Substitutions in a minibinder against the chemotaxis protein CheW

The binder covered a largely nonpolar face of bacterial CheW, the purine-binding chemotaxis protein. This surface was formed by several strands, their neighboring loops and a helix near the C-terminus, with charged side chains around its rim. All structures were modeled, so every effect on binding described here is a prediction rather than a measurement.

Target sequence: MTVDTITQTAHYLTFKIDEEYFTVNVHSVREILEYSKITKMPDAPPFMRGIINVRGSVIPVIDLRLKFGMEETIPKSSTRIIVMEIAREGKTLVIGSLADSVKEVIEIAPEQIEPPPEMGTRWKKDYILGVGKYQDEFIMLLDIKKLFSIDELTRINQPCTDEDDS

Starting binder sequence: SPSAVENFLALVDFYGPDSEDMKYFVRSFKVAIEKGFFREDQSEEDAEAEEAEVRRLIAEVEAAQ

Predicted complex (target, then binder):
């Protein structure tokens, strides 16, 4: 289903989390911000980093390292906030994501996309649309609607030290 | 960018009013009001109206929790 829904060549923003390359359809990207102060709240959900003020809008920021079961992002000069839009039933949700760096926009044809490989229990496969290759690097195409949702199956597949709330 | 009201409603729709995520967002929007996020790039009258609407929506979500 995920790979089969990509039927046209499109442009994708590439970015890194740890050593891995990821992409999202550029139409989902509203803007890219340099890392700036994030207002952090106590008792945050596991993957939530905080909120930011963007021209009077309140935008929640997800730490994708935490979402992927890694230790939280330690900001560097390369750290970016990717502000994305999710359209659903006539509403548009705006959420930011921390990325270790943002790379280029690339064009990917459907023929260049393979189904996600088996990733064992560590990776949540339902937010991976497919795997492509660019300049000898494997790149993972993300489904942002699934990436930002909470799901019982997702919690089982998220590695953390030794807790499993399934 | 969508208004604070629009994004709050989208969060409610996406996460559900009873979710732990939505409880966090409610607290976050209260702090945003306190820090004056909504007073940038609009008149005092428009900011006050937006803050009042966000407070009203927060109360509705909390009553449903």
């Amino acid at each position: 289903m995920t790979v089969d829904t990509i039927t046209q060549t499109a442009h994708y923003l590439t970015f890194k989390i740890d050593e891995e390359y990821f992409t999202v359809n550029v139409h989902s990207v509203r803007e890219i911000l340099e890392y700036s102060k994030i207002t952090k709240m106590p008792d945050a959900p596991p993957f939530m980093r905080g909120i930011i003020n963007v021209r009077g809008s309140v935008i929640p920021v997800i730490d994708l390292r935490l979402k992927f079961g890694m230790e939280e992002t330690i900001p560097k000069s390369s750290t970016r906030i990717i502000v994305m839009e999710i359209a659903r039933e006539g509403k548009t949700l705006v959420i930011g994501s921390l990325a270790d760096s943002v790379k280029e926009v690339i064009e990917i044809a459907p023929e260049q996309i393979e189904p996600p490989p088996e990733m064992g229990t560590r990776w949540k496969k339902d937010y991976i649309l497919g795997v492509g290759k660019y300049q000898d690097e494997f790149i993972m195409l993300l489904d942002i609607k699934k990436l930002f949702s909470i799901d019982e199956l997702t919690r089982i597949n998220q590695p953390c030290t030794d807790e499993d709330d399934s | 960018s969508p208004s604070a009201v629009e994004n709050f409603l989208a969060l409610v729709d996406f996460y559900g009013p009873d979710s732990e995520d939505m409880k966090y967002f409610v607290r976050s929007f209260k702090v945003a009001i306190e820090k004056g996020f909504f007073r940038e790039d609009q008149s005092e009258e428009d900011a006050e109206a937006e803050e009042a609407e966000v407070r009203r929506l927060i109360a509705e979500v909390e009553a449903a929790q």

The binder's first helix lay against target L93 and F148, and its second ran past target P45, M48, I51 and V58. Loops at either end added further contacts. Each mutant was made from, and compared with, the template, meaning the best design up to that point. Substitutions always refer to the binder.

The predicted affinity of the L11Y+F29Y mutant came out behind that of the starting template. Binder L11 had rested against target P60 and L93, and binder F29 against target V58. The mutant could not be placed reliably, so its contacts were unknown. These nonpolar sites may have had little room for a tyrosine and its hydroxyl.

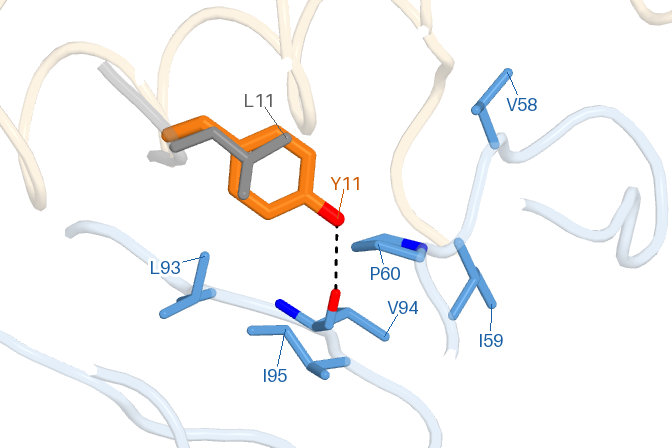
L11Y near target P60 and L93, with the old side chain in gray, the new one in orange and target residues in blue. Only one of the repeated predictions is pictured each time, with dashes for its possible hydrogen bonds; only those that persist from model to model count as bonds in the text.

Given S1D+E40D, predicted binding rose greatly. Binder S1 had made a hydrogen bond to target R30, whereas D1 formed salt bridges with both R30 and R55. At binder position 40, the shorter aspartate kept the hydrogen bond to target N53. Placing a negative charge between arginines was the likeliest source of the gain, although neither change was tested alone. This mutant became the template.

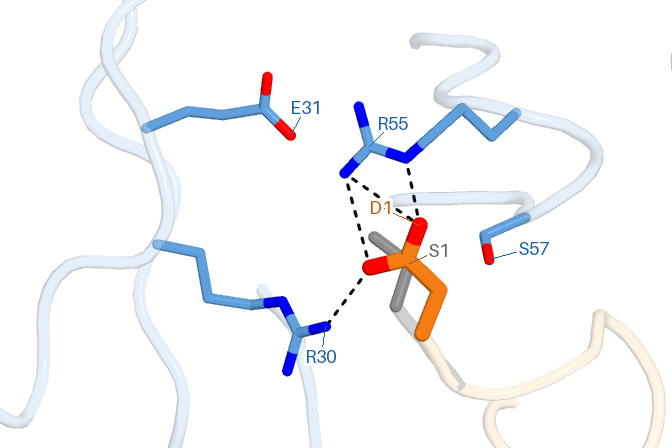
S1D beside target R30 and R55.

A10H, when placed in this template, seemed strongly unfavorable to modeled binding. The methyl group of binder A10 had touched target L93, and with histidine there no dependable arrangement of the complex emerged. A larger ring probably crowded a spot where the helix approached the target closely.

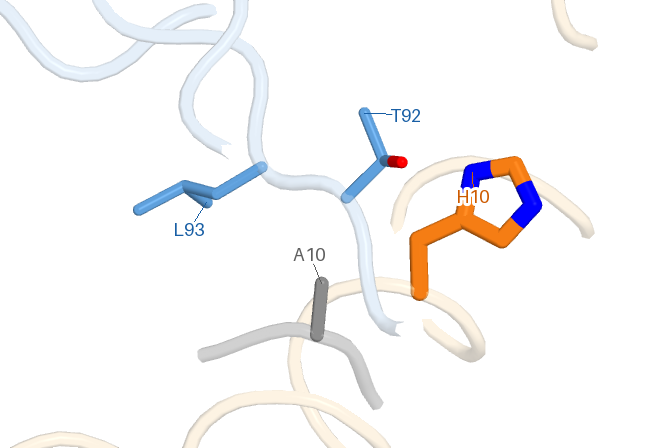
A10H next to target T92 and L93.

P2I+D21M was predicted to favor binding to the target. Binder I2 retained the proline's backbone hydrogen bond to target S57 and its contact with V94, and also reached T92. Binder D21 had only grazed target F47, I150 and L153, while M21 settled against P45, I150 and L153. A flexible, nonpolar side chain plausibly suited that greasy patch better than a carboxylate. Both substitutions were carried forward.

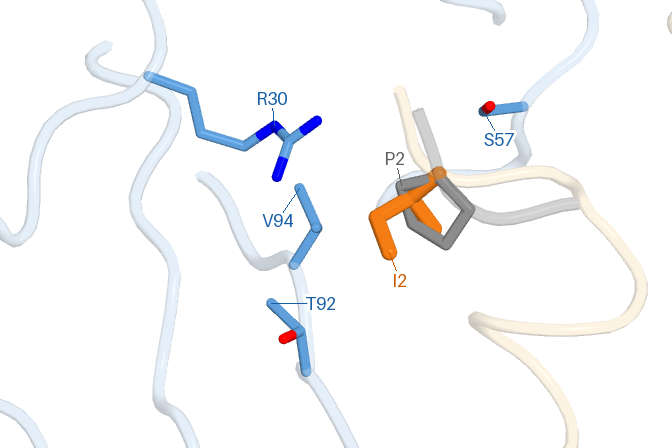
P2I among target S57, T92 and V94.

When the binder took on F29L, its predicted engagement with the target was severely impaired. Binder F29 had pressed against target V58, but leucine only brushed V58 and I51. Binder R27 also lost its hydrogen bonds to the backbone of target P42 and D43, and new contacts elsewhere did not compensate. Nonpolar character alone was evidently insufficient, and the reach of the phenyl ring may have helped to seat the helix.

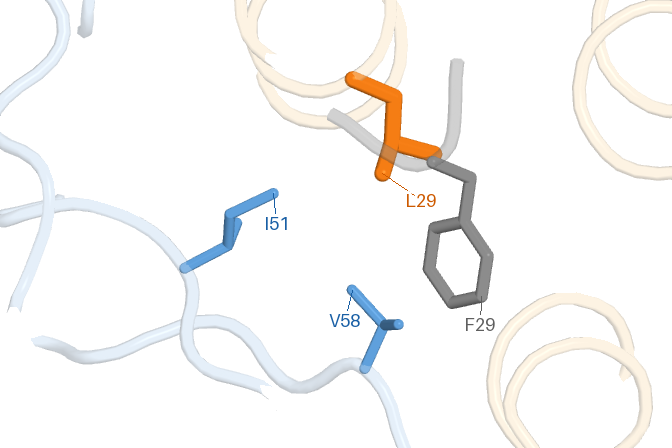
F29L facing target I51 and V58.

With I2S+D40L, the target was expected to be held more weakly. Serine at binder position 2 made no lasting contact, giving up the backbone bond to target S57 and the packing against T92 and V94. Binder L40, whose side chain cannot form hydrogen bonds, merely skimmed target N53. Either loss could have accounted for the decline.

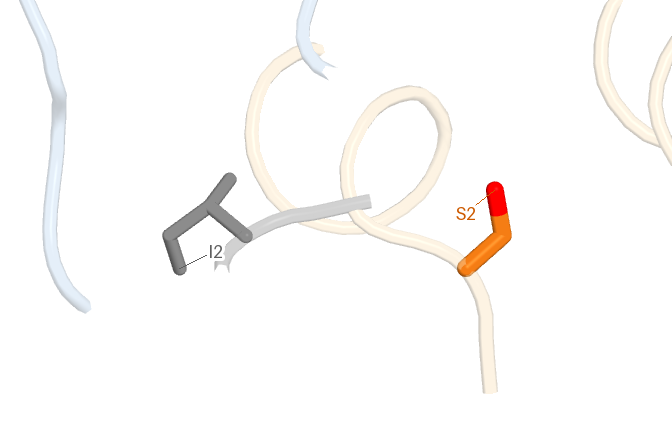
I2S, with the old binder laid onto the new pose and no target residue close enough to draw.

The computed affinity of F14T+F37N came out far behind the template's. Binder F14 had nestled among target I86, R88, L93, K145, F148 and S149, while binder F37 had covered target I51, I52 and N53. The mutant had no trustworthy placement, probably because two broad nonpolar contacts had been exchanged for small polar groups at once.

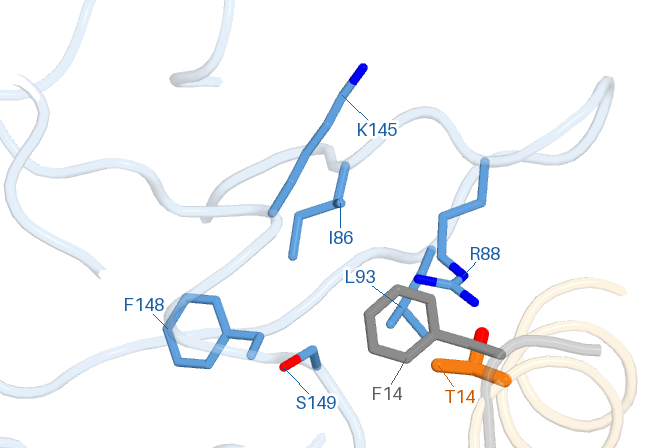
F14T amid target I86, R88, L93, K145, F148 and S149.

Given F38L, predicted binding rose. Binder F38 had leaned on target V58, whereas leucine touched G56 and V58 only lightly, and binder D40 gained a contact with target R55. The smaller side chain may have let the loop settle more comfortably, but the contacts did not clearly explain the gain. This mutant became the template.

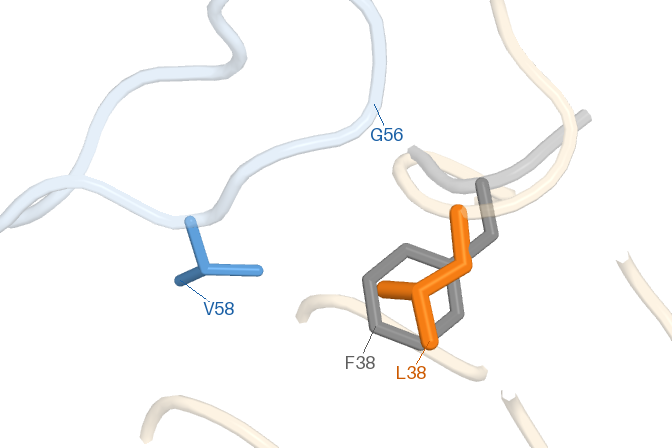
F38L near target G56 and V58.

F14N+F37R appeared highly unfavorable to binding in the model. Binder N14 made a hydrogen bond to target R88 and still touched L93, but lost the ring's contacts with I86, F148 and S149. Binder R37 found no stable partner where phenylalanine had covered target I51, I52, N53 and V58. The new hydrogen bond was apparently a poor return for so much lost packing.

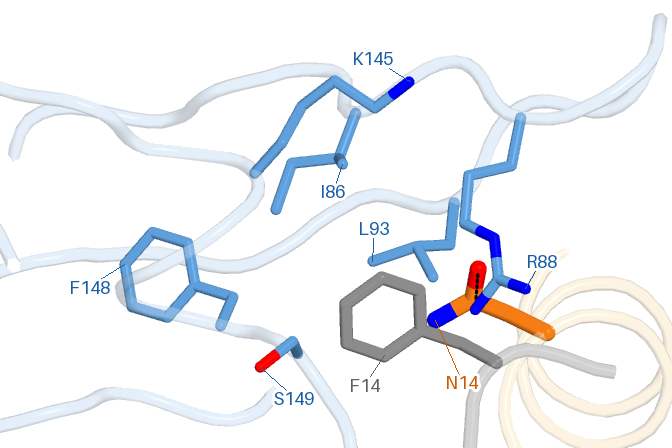
F14N with target I86, R88, L93, F148 and S149.

K35H had an essentially neutral influence on predicted binding. Binder K35 had lain against target T39, which histidine scarcely reached. This peripheral contact seemed to contribute little, and the template was kept.

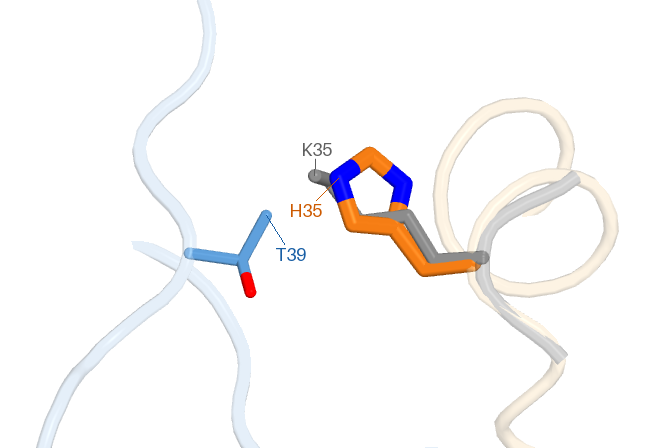
K35H beside target T39.

When the binder took on I2V, its modeled engagement was roughly preserved. Valine kept the backbone hydrogen bond to target S57 and met both T92 and V94. Either branched, nonpolar side chain appeared adequate here, and isoleucine stayed in the template.

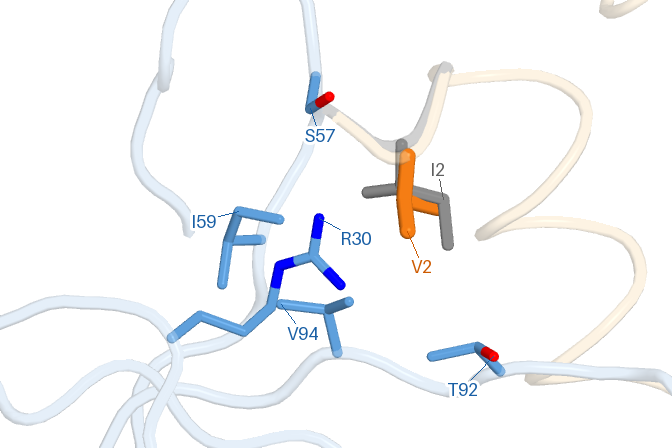
I2V near target S57, T92 and V94.

With L38F+D41E, the target was predicted to be held less tightly. The restored binder F38 regained its contact with target V58, and binder E41 touched target R55 as aspartate had, but binder D40 lost its contact with R55. This agreed with the earlier preference for leucine at position 38, though the glutamate may have contributed.

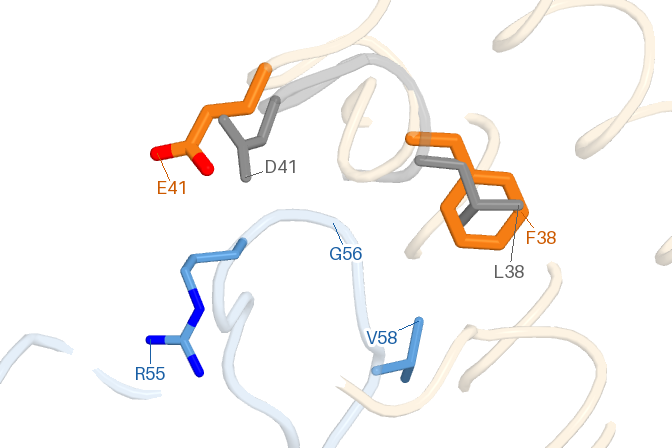
L38F+D41E near target R55, G56 and V58.

The predicted affinity of A10F+Y24S fell far behind that of the template. Binder F10 extended beyond target L93 to R88, K91 and T92, but binder N7 and D13 lost packing contacts nearby, which suggested crowding. Binder Y24 had spanned target M41, A44, P45 and M48, and serine retained only P45. Added bulk on one helix and lost coverage on the other could both have been costly.

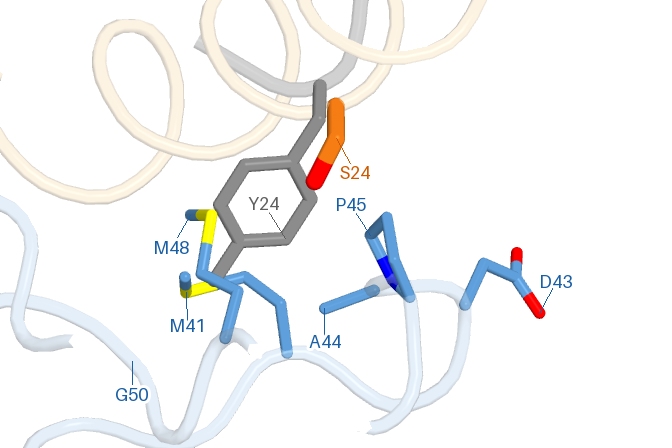
Y24S opposite target M41, A44, P45 and M48.

Given Y15F+F25K, computed binding dropped sharply. Binder Y15 had made a hydrogen bond to the backbone of target F148 and touched I150, while binder F25 had sat against target M48 and P60. The mutant's position on the target was uncertain. It lacked the tyrosine hydroxyl and brought a charge to a nonpolar site, and these effects could not be separated.

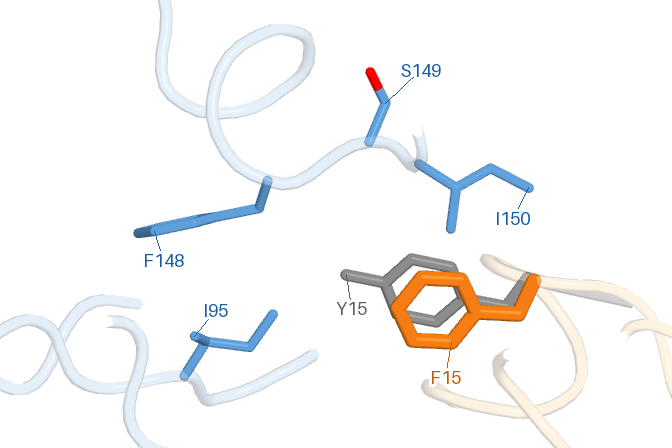
Y15F near target F148 and I150, with the mutant laid onto the earlier design's pose.

F25V+S28E seemed very unfavorable to predicted binding. Binder V25 hardly reached target M48 and lost P60. Binder S28 had touched target I51, and glutamate extended to M48 and G50 as well, bringing a carboxylate into nonpolar surroundings. Binder Y24 also lost target M41 and A44, suggesting that the second helix fitted less well.

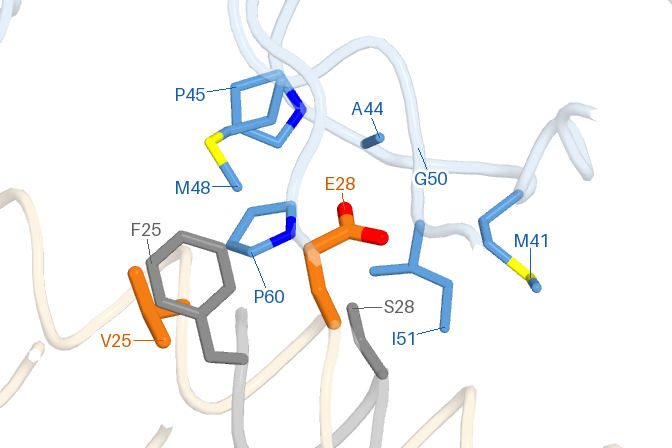
F25V+S28E among target M48, G50, I51 and P60.

F37L+D41E was predicted to disfavor binding strongly. Binder L37 touched target I51 and made a backbone hydrogen bond to N53, but lacked the ring's packing against I52, N53 and V58. Binder E41 remained against target R55, while binder D40 exchanged that contact for a hydrogen bond to N53. Reduced coverage at position 37 was a plausible cause, although D41E was never tested alone.

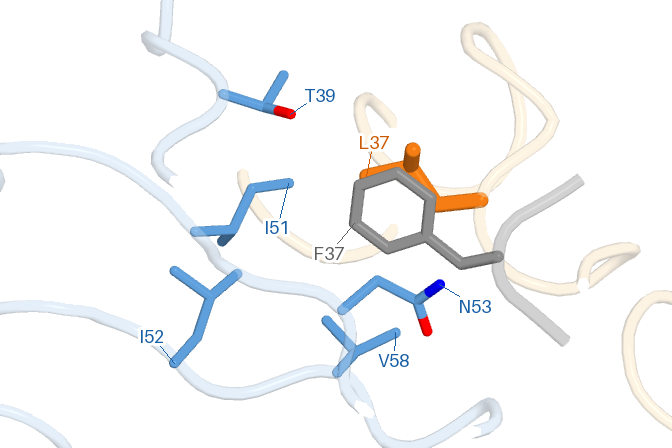
F37L against target I51, I52, N53 and V58.

The best design overall therefore carried S1D+P2I+D21M+F38L+E40D. It was predicted to bind far better than the starting binder, and its interface was modeled with confidence.

Final binder sequence: DISAVENFLALVDFYGPDSEMMKYFVRSFKVAIEKGFLRDDQSEEDAEAEEAEVRRLIAEVEAAQ

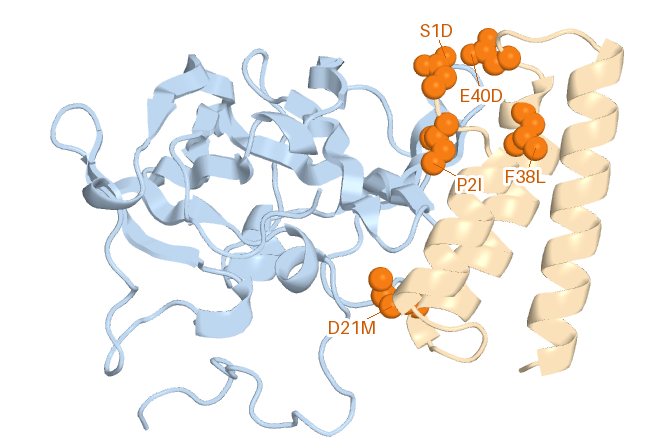
The final complex, with the target in pale blue, the binder in pale orange and side chains that differ from the start as orange spheres.

Taken together, the predictions favored a binder that covered the nonpolar face of CheW with aromatic rings: F14 near target L93 and F148, Y24 over M41 and P45, F25 against M48 and P60, F29 on V58, and F37 across I51 to N53. The evidence was most direct for F29, since the others were changed only in pairs. Between the rings, the preferred design kept small residues at binder positions 10 and 28, leucine at 11, and a tyrosine at 15 that bonded to the target backbone.

Around the edges, the predictions favored aspartates at binder positions 1, 40 and 41 near target R55, isoleucine or valine at 2, methionine at 21 and leucine rather than phenylalanine at 38, while position 35 accepted lysine or histidine. They argued against shrinking the central rings, putting bulk at position 10, or bringing polar and charged groups onto the nonpolar face.